Changes to a designed minibinder against a PemK/MazF family toxin

The target was a type II toxin-antitoxin system PemK/MazF family toxin from Enterobacterales; the sequence used may be one domain of it.

Target sequence: MPPKKGTSKFKRGQIWNIDLSPTRGHEIRTGVKDNTRPCLILSPSNVNNIGMVFIAPITQGASDIASEEGFLVTLSGAGTKTAGKIVLNQSRFLDIKDRVSSSSPVEKVDNYIVEECLGKLNAILDLELEEED

Starting binder, the first baseline: DDEDILIIIEAIIELIEILEEDKKYKKFKFKGVIEAIKEKNAEEALKLLKEIYKFSKDDKDLKGIIIIILFAFTIAFSDDESDYFKNIFKKKQ

This is the structural model for those sequences.
Amino acid sequence: MPPKKGTSKFKRGQIWNIDLSPTRGHEIRTGVKDNTRPCLILSPSNVNNIGMVFIAPITQGASDIASEEGFLVTLSGAGTKTAGKIVLNQSRFLDIKDRVSSSSPVEKVDNYIVEECLGKLNAILDLELEEED
Amino acid sequence: DDEDILIIIEAIIELIEILEEDKKYKKFKFKGVIEAIKEKNAEEALKLLKEIYKFSKDDKDLKGIIIIILFAFTIAFSDDESDYFKNIFKKKQ
Repeated sequence: MPPKKGTSKFKRGQIWNIDLSPTRGHEIRTGVKDNTRPCLILSPSNVNNIGMVFIAPITQGASDIASEEGFLVTLSGAGTKTAGKIVLNQSRFLDIKDRVSSSSPVEKVDNYIVEECLGKLNAILDLELEEED
Repeated sequence: DDEDILIIIEAIIELIEILEEDKKYKKFKFKGVIEAIKEKNAEEALKLLKEIYKFSKDDKDLKGIIIIILFAFTIAFSDDESDYFKNIFKKKQ
């Protein structure tokens, strides 16, 4: 019998506010501000269902945006409530348990944003992408 | 951190085991990937994952999972001796 995980509420294309603090943050949690940022879920449901998500943070900060253009996907003109740029070189695969306090996503972006992110991730990893079918 | 890296590696193995057990993906060499990871042969694991990616052209869900595994794998096995992100920056210029 194959192992089954539960059905995750996290879906690819959703933006969630996720606490990006280290898994075992040091004992001064009370002295360090919460590191919660809007993040785009890039992983599909069968990944999310094991309790892990692959995410890219979204920022408007000038120091974060200093990344190369090939690592950035703008939400400008995307019709989203969330503003800024998706920072793909800060992408992470993380255990989502206890990192989200909300019961629903901020929003879901149009699929072309997800496709652009996946395409740039492939370029970052120096992978050979097949042409669109 | 080493603990975070271990969590990522264990999650990658769990994902690959789930894919290996799915009869839809029987033709892929997922067992070989698991073996390579257990032998700490990152080069072979990466090679096999790239091959699976090429063969997954018609399955967007599998393709997306493999990209995520490859990215997570590369970060997990990119230790202090590797300038992976720095080299990617240079290639993109």

Structures and outcomes alike were computed: whether a change strengthened, weakened or preserved binding was a model's judgement, not a measurement.

1. The first variant combined p.Ala11Asn, p.Lys54Arg and p.Lys57Arg in the binder. It was predicted to be strongly harmful, and the baseline was kept. In the baseline, Ala11 on helix 1 lay against the target's Met52 and Phe93, while Lys54 and Lys57 made no steady contact. The variant's placement could not be modelled with confidence, so its new contacts are unknown. A polar asparagine probably suited the Met52 and Phe93 surface poorly, although the arginines may have contributed.

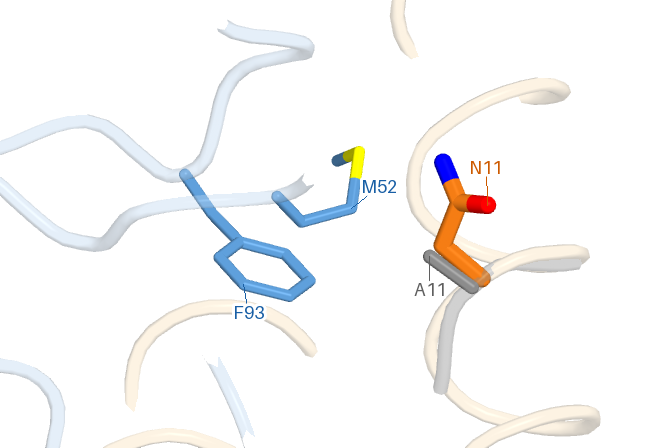
Binder change p.Ala11Asn, with the variant laid onto the earlier design's pose, beside target residues Met52 and Phe93; the old side chain is gray, the new one orange and the target blue. In every panel, a dashed line is a polar contact in that particular model; the description keeps to bonds found in a majority of the models.

2. The next variant carried p.Glu14Val, p.Glu21Met and p.Tyr84Thr. It was predicted to bind more weakly, and none of the changes was kept. Glu14, on helix 1, had formed a salt bridge with the target's Lys5. Glu21 had no steady partner, and Tyr84 on helix 5 only grazed Leu125. No reliable pose was obtained for the variant. One likely cost was the charge at position 14, since valine cannot pair with a lysine, but the three changes were not separated.

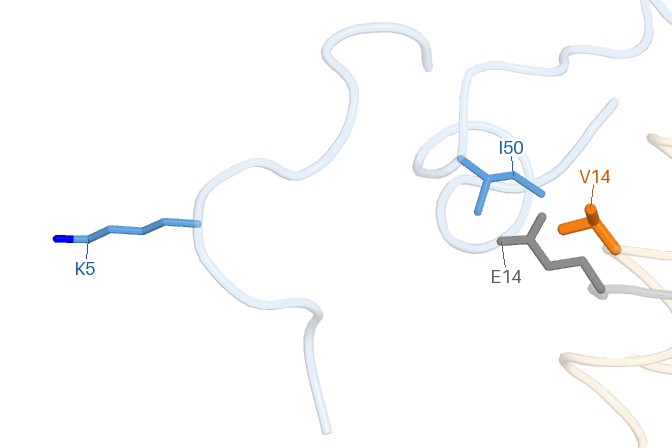
Binder change p.Glu14Val near target residues Lys5 and Ile50.

3. Here p.Glu21Asp was paired with p.Ile68Asp. The predicted effect was strongly negative, and the baseline stood. Ile68, on helix 4, had been packed against the target's Ser43, Phe54 and Phe93, whereas Glu21 had touched nothing steadily. The model again gave no dependable placement. The likelier problem was a negative charge set among largely nonpolar neighbours, because p.Glu21Asp preserved the charge at a position without contacts.

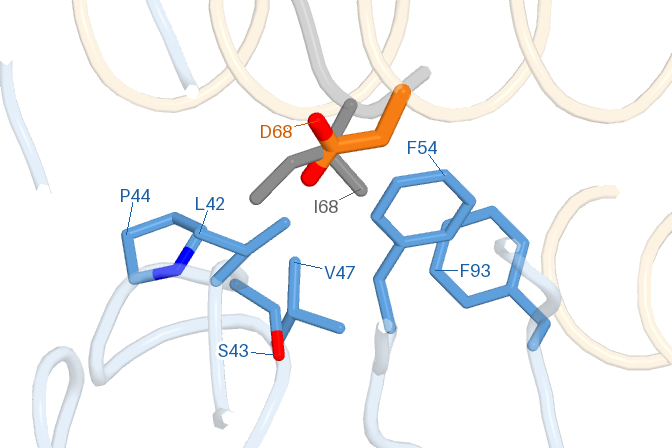
Binder change p.Ile68Asp near target residues Leu42, Ser43, Pro44, Val47, Phe54 and Phe93.

4. This variant held p.Asp1Gly, p.Ala11Phe and p.Leu15Ile. It was superior by the score, and all three changes were carried into a new baseline. Phe11 kept the contacts of Ala11 with the target's Met52 and Phe93 and added Val47, Ile50 and Gly51. Ile15 held the same three neighbours as Leu15: Val47, Ile50 and Phe93. The binder also shifted, gaining a salt bridge from Asp61 to Arg12 but losing the hydrogen bond from Asp4 to Thr23. The larger nonpolar surface of Phe11 plausibly helped, though its share of the gain was not isolated.

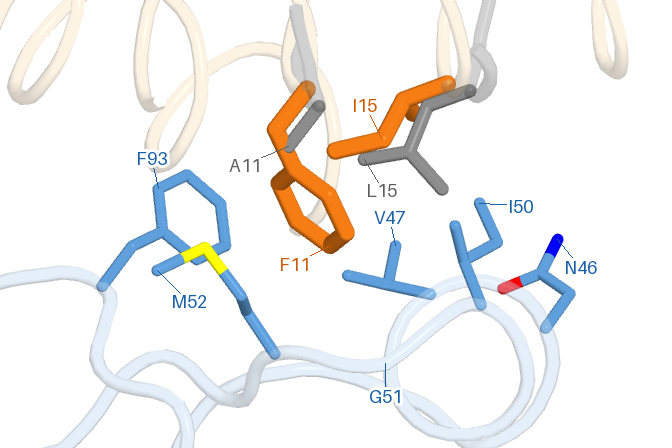
Binder changes p.Ala11Phe and p.Leu15Ile near target residues Asn46, Val47, Ile50, Gly51, Met52 and Phe93.

5. Against the new baseline, the changes were p.Gly1Asn, p.Phe71Val and p.Phe89Ile. Together they were predicted to be harmless, neither better nor worse, and were not adopted. On helix 4, Val71 still met the target's Phe54, Leu121 and Leu125, as Phe71 had. Ile89 on helix 5 kept Phe71 of the target and added Glu68, while Asn1 only brushed Arg24. The result may reflect the nonpolar character retained at positions 71 and 89.

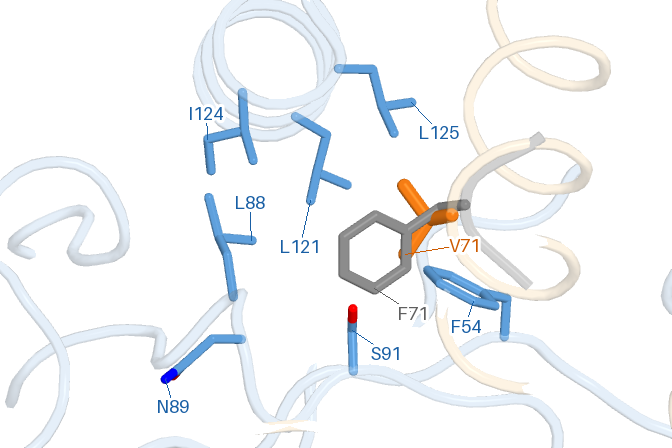
Binder change p.Phe71Val near target residues Phe54, Leu88, Asn89, Ser91, Leu121, Ile124 and Leu125.

6. Two changes on helix 4, p.Ile65Tyr and p.Ile67Asp, were made together. The modelled interface deteriorated severely, so the baseline was unchanged. Tyr65 kept contact with the target's Val47 and gained a hydrogen bond to Asn46, but lost Pro44. Ile67 had packed on Leu118, Leu121 and Asn122; Asp67 only grazed Asn122. The binder moved, and the salt bridge from Asp61 to Arg12 disappeared. A charged side chain facing two leucines is a reasonable explanation, but Tyr65 cannot be excluded.

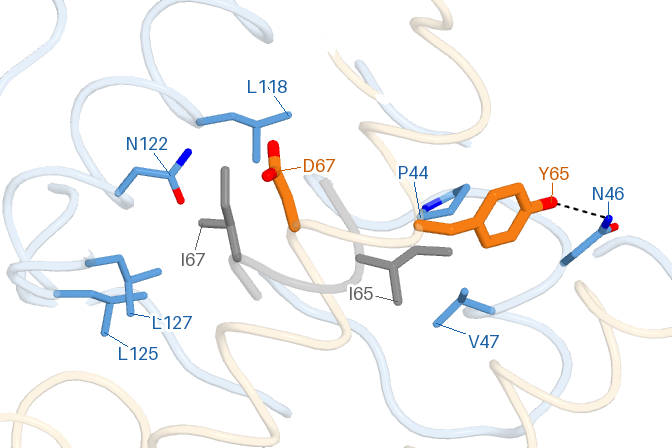
Binder changes p.Ile65Tyr and p.Ile67Asp near target residues Pro44, Asn46, Val47, Leu118, Asn122, Leu125 and Leu127.

7. In this variant, p.Ile18Leu accompanied p.Ile75Gln. It was predicted to bind more tightly, and both changes entered the baseline. Ile18 on helix 1 had rested on the target's Ile50; Leu18 reached Asn46 as well. On helix 4, Ile75 had no steady contact, whereas Gln75 formed a hydrogen bond to the backbone of Ser91. A contact between the binder's Ile8 and Phe93 was lost. The polar side chain at position 75 may have helped by providing that hydrogen bond, but the pair was not tested separately.

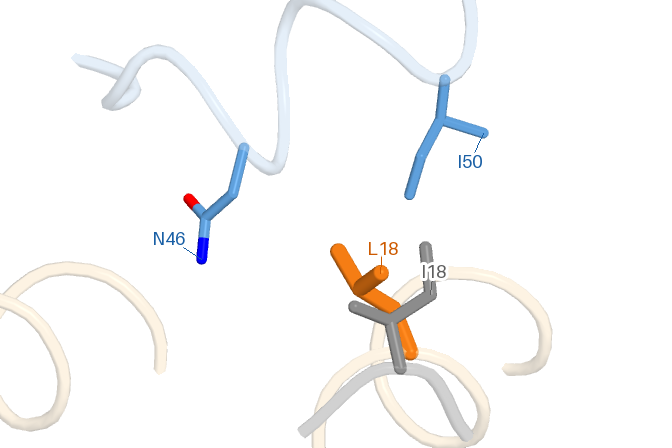
Binder change p.Ile18Leu near target residues Asn46 and Ile50.

8. The changes p.Gly64Asn and p.Thr74Leu, both on helix 4, formed the next variant. It was inferior by the score, and the baseline remained. Asn64 packed on the target's Leu118, which Gly64 had only grazed, while Leu74 lost the slight contact of Thr74 with Leu125. Elsewhere, Ile15 left Phe93 and Gln75 lost its hydrogen bond to the backbone of Ser91. The added bulk at position 64 may have been costly despite its extra contact, although p.Thr74Leu could share the blame.

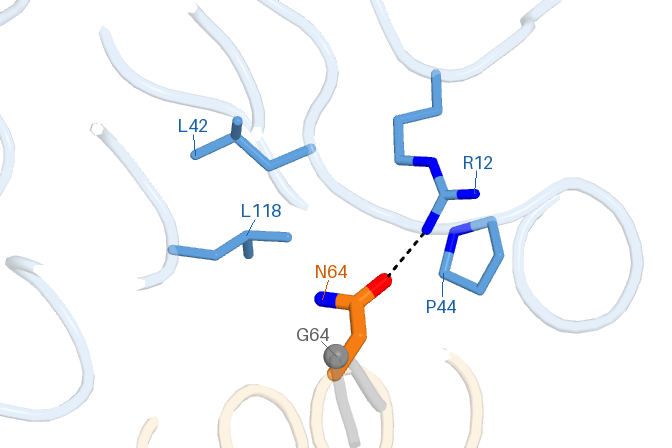
Binder change p.Gly64Asn near target residues Arg12, Leu42, Pro44 and Leu118.

9. Tyrosine was tried again at position 65, with p.Ile65Tyr now joined by p.Leu46Lys. The variant was predicted to be strongly harmful and was set aside. Neither Leu46 nor Lys46 on helix 3 touched the target steadily. Tyr65 again exchanged Pro44 for Asn46, with a hydrogen bond to the latter, and kept Val47. The pose shifted, and the salt bridge between the binder's Lys60 and the target's Glu115 was lost. As in the earlier pairing, the larger, more polar tyrosine may have fitted poorly, but its own effect was not isolated.

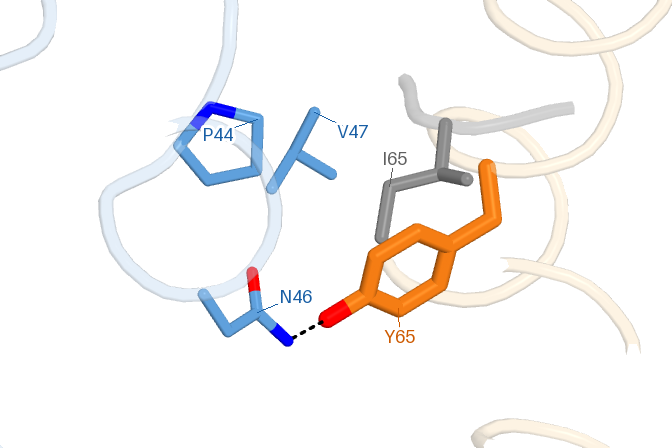
Binder change p.Ile65Tyr near target residues Pro44, Asn46 and Val47.

10. Three contact positions were altered at once: p.Phe11Tyr, p.Ile68Ala and p.Phe71Leu. The predicted effect was strongly negative, leaving the baseline in place. Tyr11 gained a hydrogen bond to the backbone of the target's Met52 but no longer met Val47 or Gly51. Ala68 retained only a slight touch on Phe93, where Ile68 had also met Leu42, Ser43, Phe54 and Leu118. Leu71 kept Phe54 but lost Ser91, Leu121 and Ile124. The small alanine probably left much nonpolar surface uncovered, though the damage cannot be divided among the three.

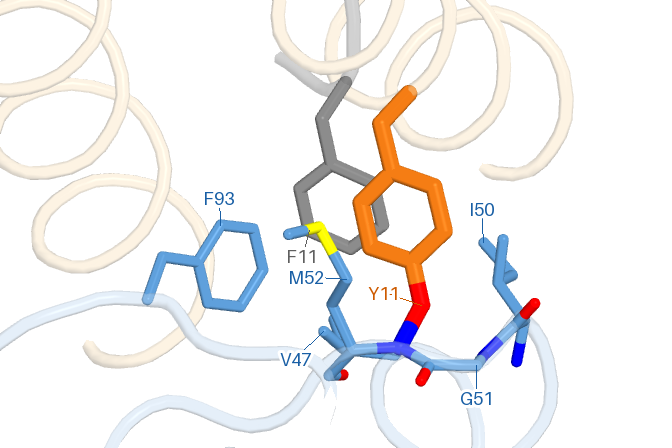
Binder change p.Phe11Tyr near target residues Val47, Ile50, Gly51, Met52 and Phe93.

11. The variant with p.Glu14Leu, p.Leu19Phe and p.Ala72Pro came next. It was predicted to bind more weakly, and nothing was carried forward. Leu14 still packed on the target's Ile50, as Glu14 did in this baseline, and Phe19 gained only a slight touch on Asn46. On helix 4, Ala72 had rested on Phe93; Pro72 had no steady contact. Because proline tends to disrupt helices, p.Ala72Pro is a plausible cause, but the other two changes were never ruled out.

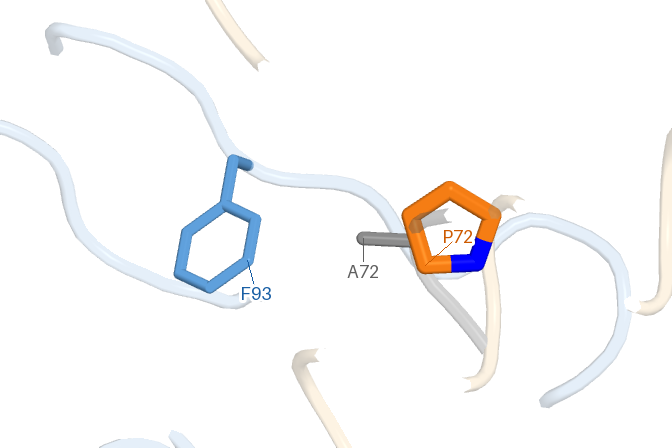
Binder change p.Ala72Pro near target residue Phe93.

12. Two conservative changes, p.Leu46Ile and p.Ile67Val, were combined. By prediction they left binding essentially unaltered, and the baseline was retained. Position 46 made no steady contact before or after. Val67 lost the target's Leu118 but still packed on Leu121 and Asn122, while the binder's Leu70 gained Leu127. Valine is smaller than isoleucine but equally nonpolar, which may be why position 67 tolerated it.

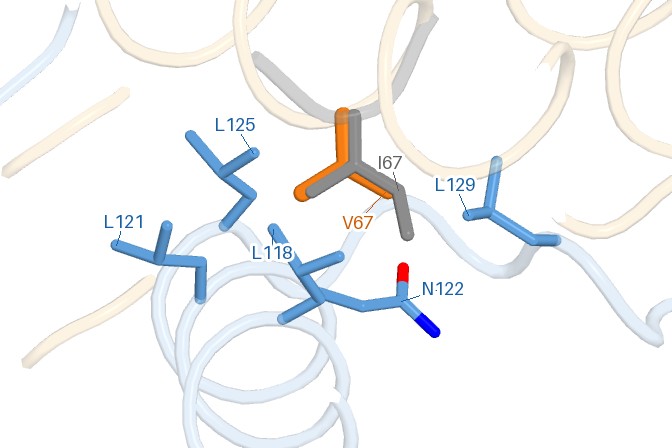
Binder change p.Ile67Val near target residues Leu118, Leu121, Asn122, Leu125 and Leu129.

13. Position 64 was revisited with p.Gly64Leu, alongside p.Lys54Tyr. The variant was inferior by the score, and the baseline stood. Leu64 packed on the target's Pro44 and Leu118, and new salt bridges joined Glu14 to Lys5 and Lys50 to Glu132. Yet the pose shifted: Phe11 lost Val47 and Phe93, and Ile15 lost Val47. Position 54 had no steady contact in either design. A bulky side chain in place of glycine may have displaced better packing elsewhere, but p.Lys54Tyr remained a possible contributor.

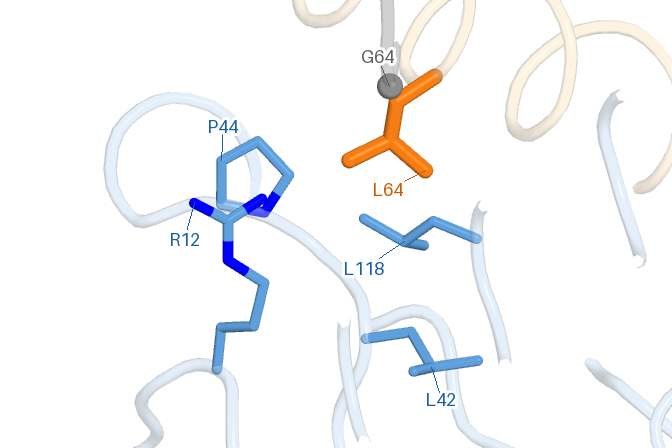
Binder change p.Gly64Leu near target residues Arg12, Leu42, Pro44 and Leu118.

14. This variant brought together p.Leu18Asn, p.Ala72Val and p.Phe89Tyr. The score placed it level with the baseline, which was not replaced. Asn18 only grazed the target's Ile50, where Leu18 had packed on both Asn46 and Ile50. Val72 kept Phe93 and added Phe54, and Tyr89 brushed Asp126. The hydrogen bond from Gln75 to the backbone of Ser91 was also lost. Gains at position 72 might have offset losses elsewhere, but the contacts alone do not settle it.

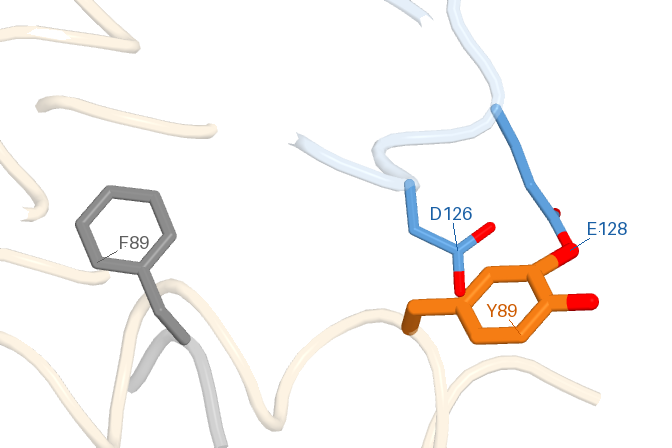
Binder change p.Phe89Tyr, with the old binder laid onto the new pose, near target residues Asp126 and Glu128.

15. The changes p.Ile7Ala, p.Lys60Arg and p.Ile68Val were tested together. The modelled interface deteriorated markedly, and none was kept. Ala7 lost a slight touch on the target's Met52, while Arg60 preserved the salt bridge with Glu115. Val68 held Ser43 and Phe93 and gained Val47, but lost Leu42, Phe54 and Leu118. The smaller side chain at position 68 may have covered too little nonpolar surface, although p.Ile7Ala also removed bulk.

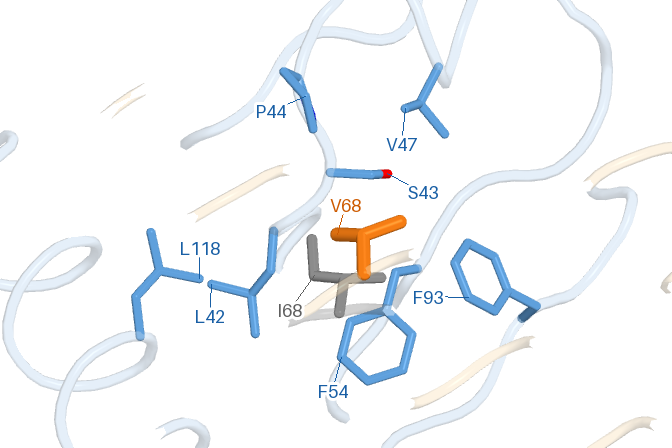
Binder change p.Ile68Val near target residues Leu42, Ser43, Pro44, Val47, Phe54, Phe93 and Leu118.

16. Tyrosine returned at position 11 as p.Phe11Tyr, with p.Leu19Ile and p.Lys50Ser. The variant was predicted to be strongly harmful, so the baseline did not change. Tyr11 kept the target's Ile50, Gly51 and Met52 but lost Val47 and Phe93. Ser50, on helix 3, only skimmed Leu129, on which Lys50 had packed; position 19 touched nothing steadily. The added polarity of tyrosine may have suited this nonpolar patch less well than phenylalanine, but the shorter serine was an equally open explanation.

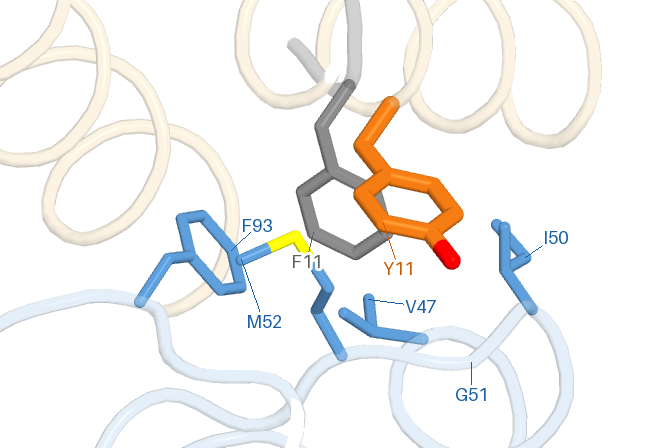
Binder change p.Phe11Tyr near target residues Val47, Ile50, Gly51, Met52 and Phe93.

17. Leucine was restored at position 15 through p.Ile15Leu, together with p.Lys50His and p.Lys57Met. The variant was predicted to bind far more weakly and was not adopted. Leu15 kept the target's Val47 and Ile50 but lost Phe93. His50 still packed on Leu129, while Met57 lost the slight contact of Lys57 with Glu132. Losing a positive charge near that glutamate may have mattered, but the modest contact changes do not clearly account for so large an effect.

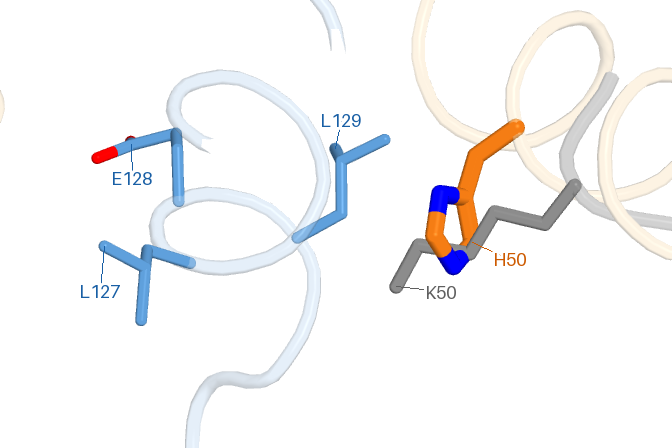
Binder change p.Lys50His near target residues Leu127, Glu128 and Leu129.

18. The variant examined here contained p.Leu19Pro, p.Lys50Leu and p.Lys54Arg. The predicted effect was strongly negative, and the baseline was retained. Of the three original residues, only Lys50 had a steady contact, with the target's Leu129. No trustworthy pose emerged, so the fate of that contact is unknown. Proline within helix 1 may have disturbed the helix that carries Phe11 and Ile15, though the changes on helix 3 were not excluded.

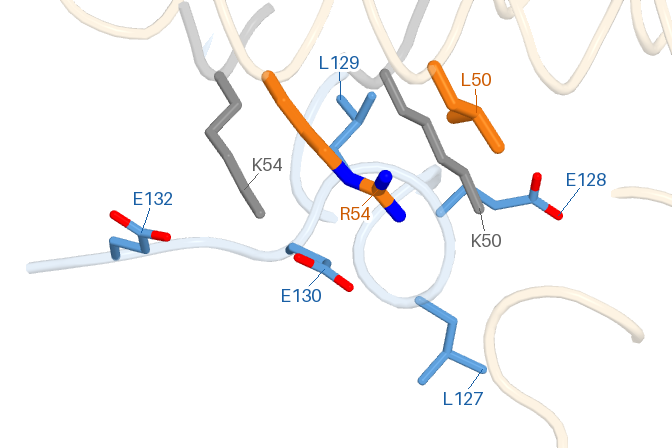
Binder changes p.Lys50Leu and p.Lys54Arg, with the variant laid onto the earlier design's pose, near target residues Leu127, Glu128, Leu129, Glu130 and Glu132.

The best design overall was the baseline set by the seventh variant. It carried p.Asp1Gly, p.Ala11Phe, p.Leu15Ile, p.Ile18Leu and p.Ile75Gln, and was predicted to bind far more tightly than the starting design.

Final binder: GDEDILIIIEFIIEIIELLEEDKKYKKFKFKGVIEAIKEKNAEEALKLLKEIYKFSKDDKDLKGIIIIILFAFTQAFSDDESDYFKNIFKKKQ

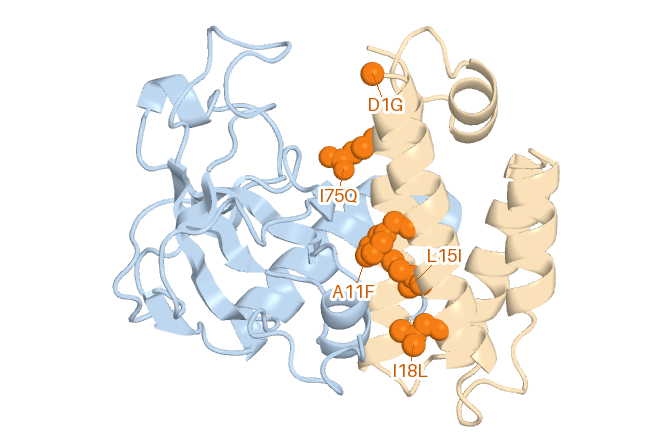
The whole final complex, with the target pale blue, the binder pale orange and the side chains that differ from the start shown as orange spheres.

What this target wants from a binder

The predictions favored a nonpolar face on helices 1 and 4. At position 11, phenylalanine covered the target's Val47, Ile50, Gly51, Met52 and Phe93; variants with asparagine or tyrosine fared much worse, always in company. Isoleucine was favored at position 15, again without an isolating test. Position 18 looked more tolerant, since a variant with asparagine held level.

On helix 4, isoleucine was the best-supported choice at position 68, against Phe54, Phe93 and their neighbours: variants with aspartate, alanine or valine were all predicted to be far weaker. Position 67 appeared to need a nonpolar side chain, with valine tolerated and aspartate suspect. Isoleucine at position 65 was favored over tyrosine in two pairings. Position 71 accepted valine in one neutral variant, so an aromatic ring did not seem essential there.

Polar groups were best reserved for suitable partners. Asp61 and Lys60 faced Arg12 and Glu115, and Gln75 could reach the backbone of Ser91, though losing that last bond did not always lower the prediction. Keeping Glu14 and Lys50 was the cautious choice.

The predictions advised against charge in the nonpolar patches, bulk at Gly64 and proline within the helices, though most of these warnings came from combined changes. New contacts alone were a poor guide: several variants gained them and were still predicted to bind more weakly.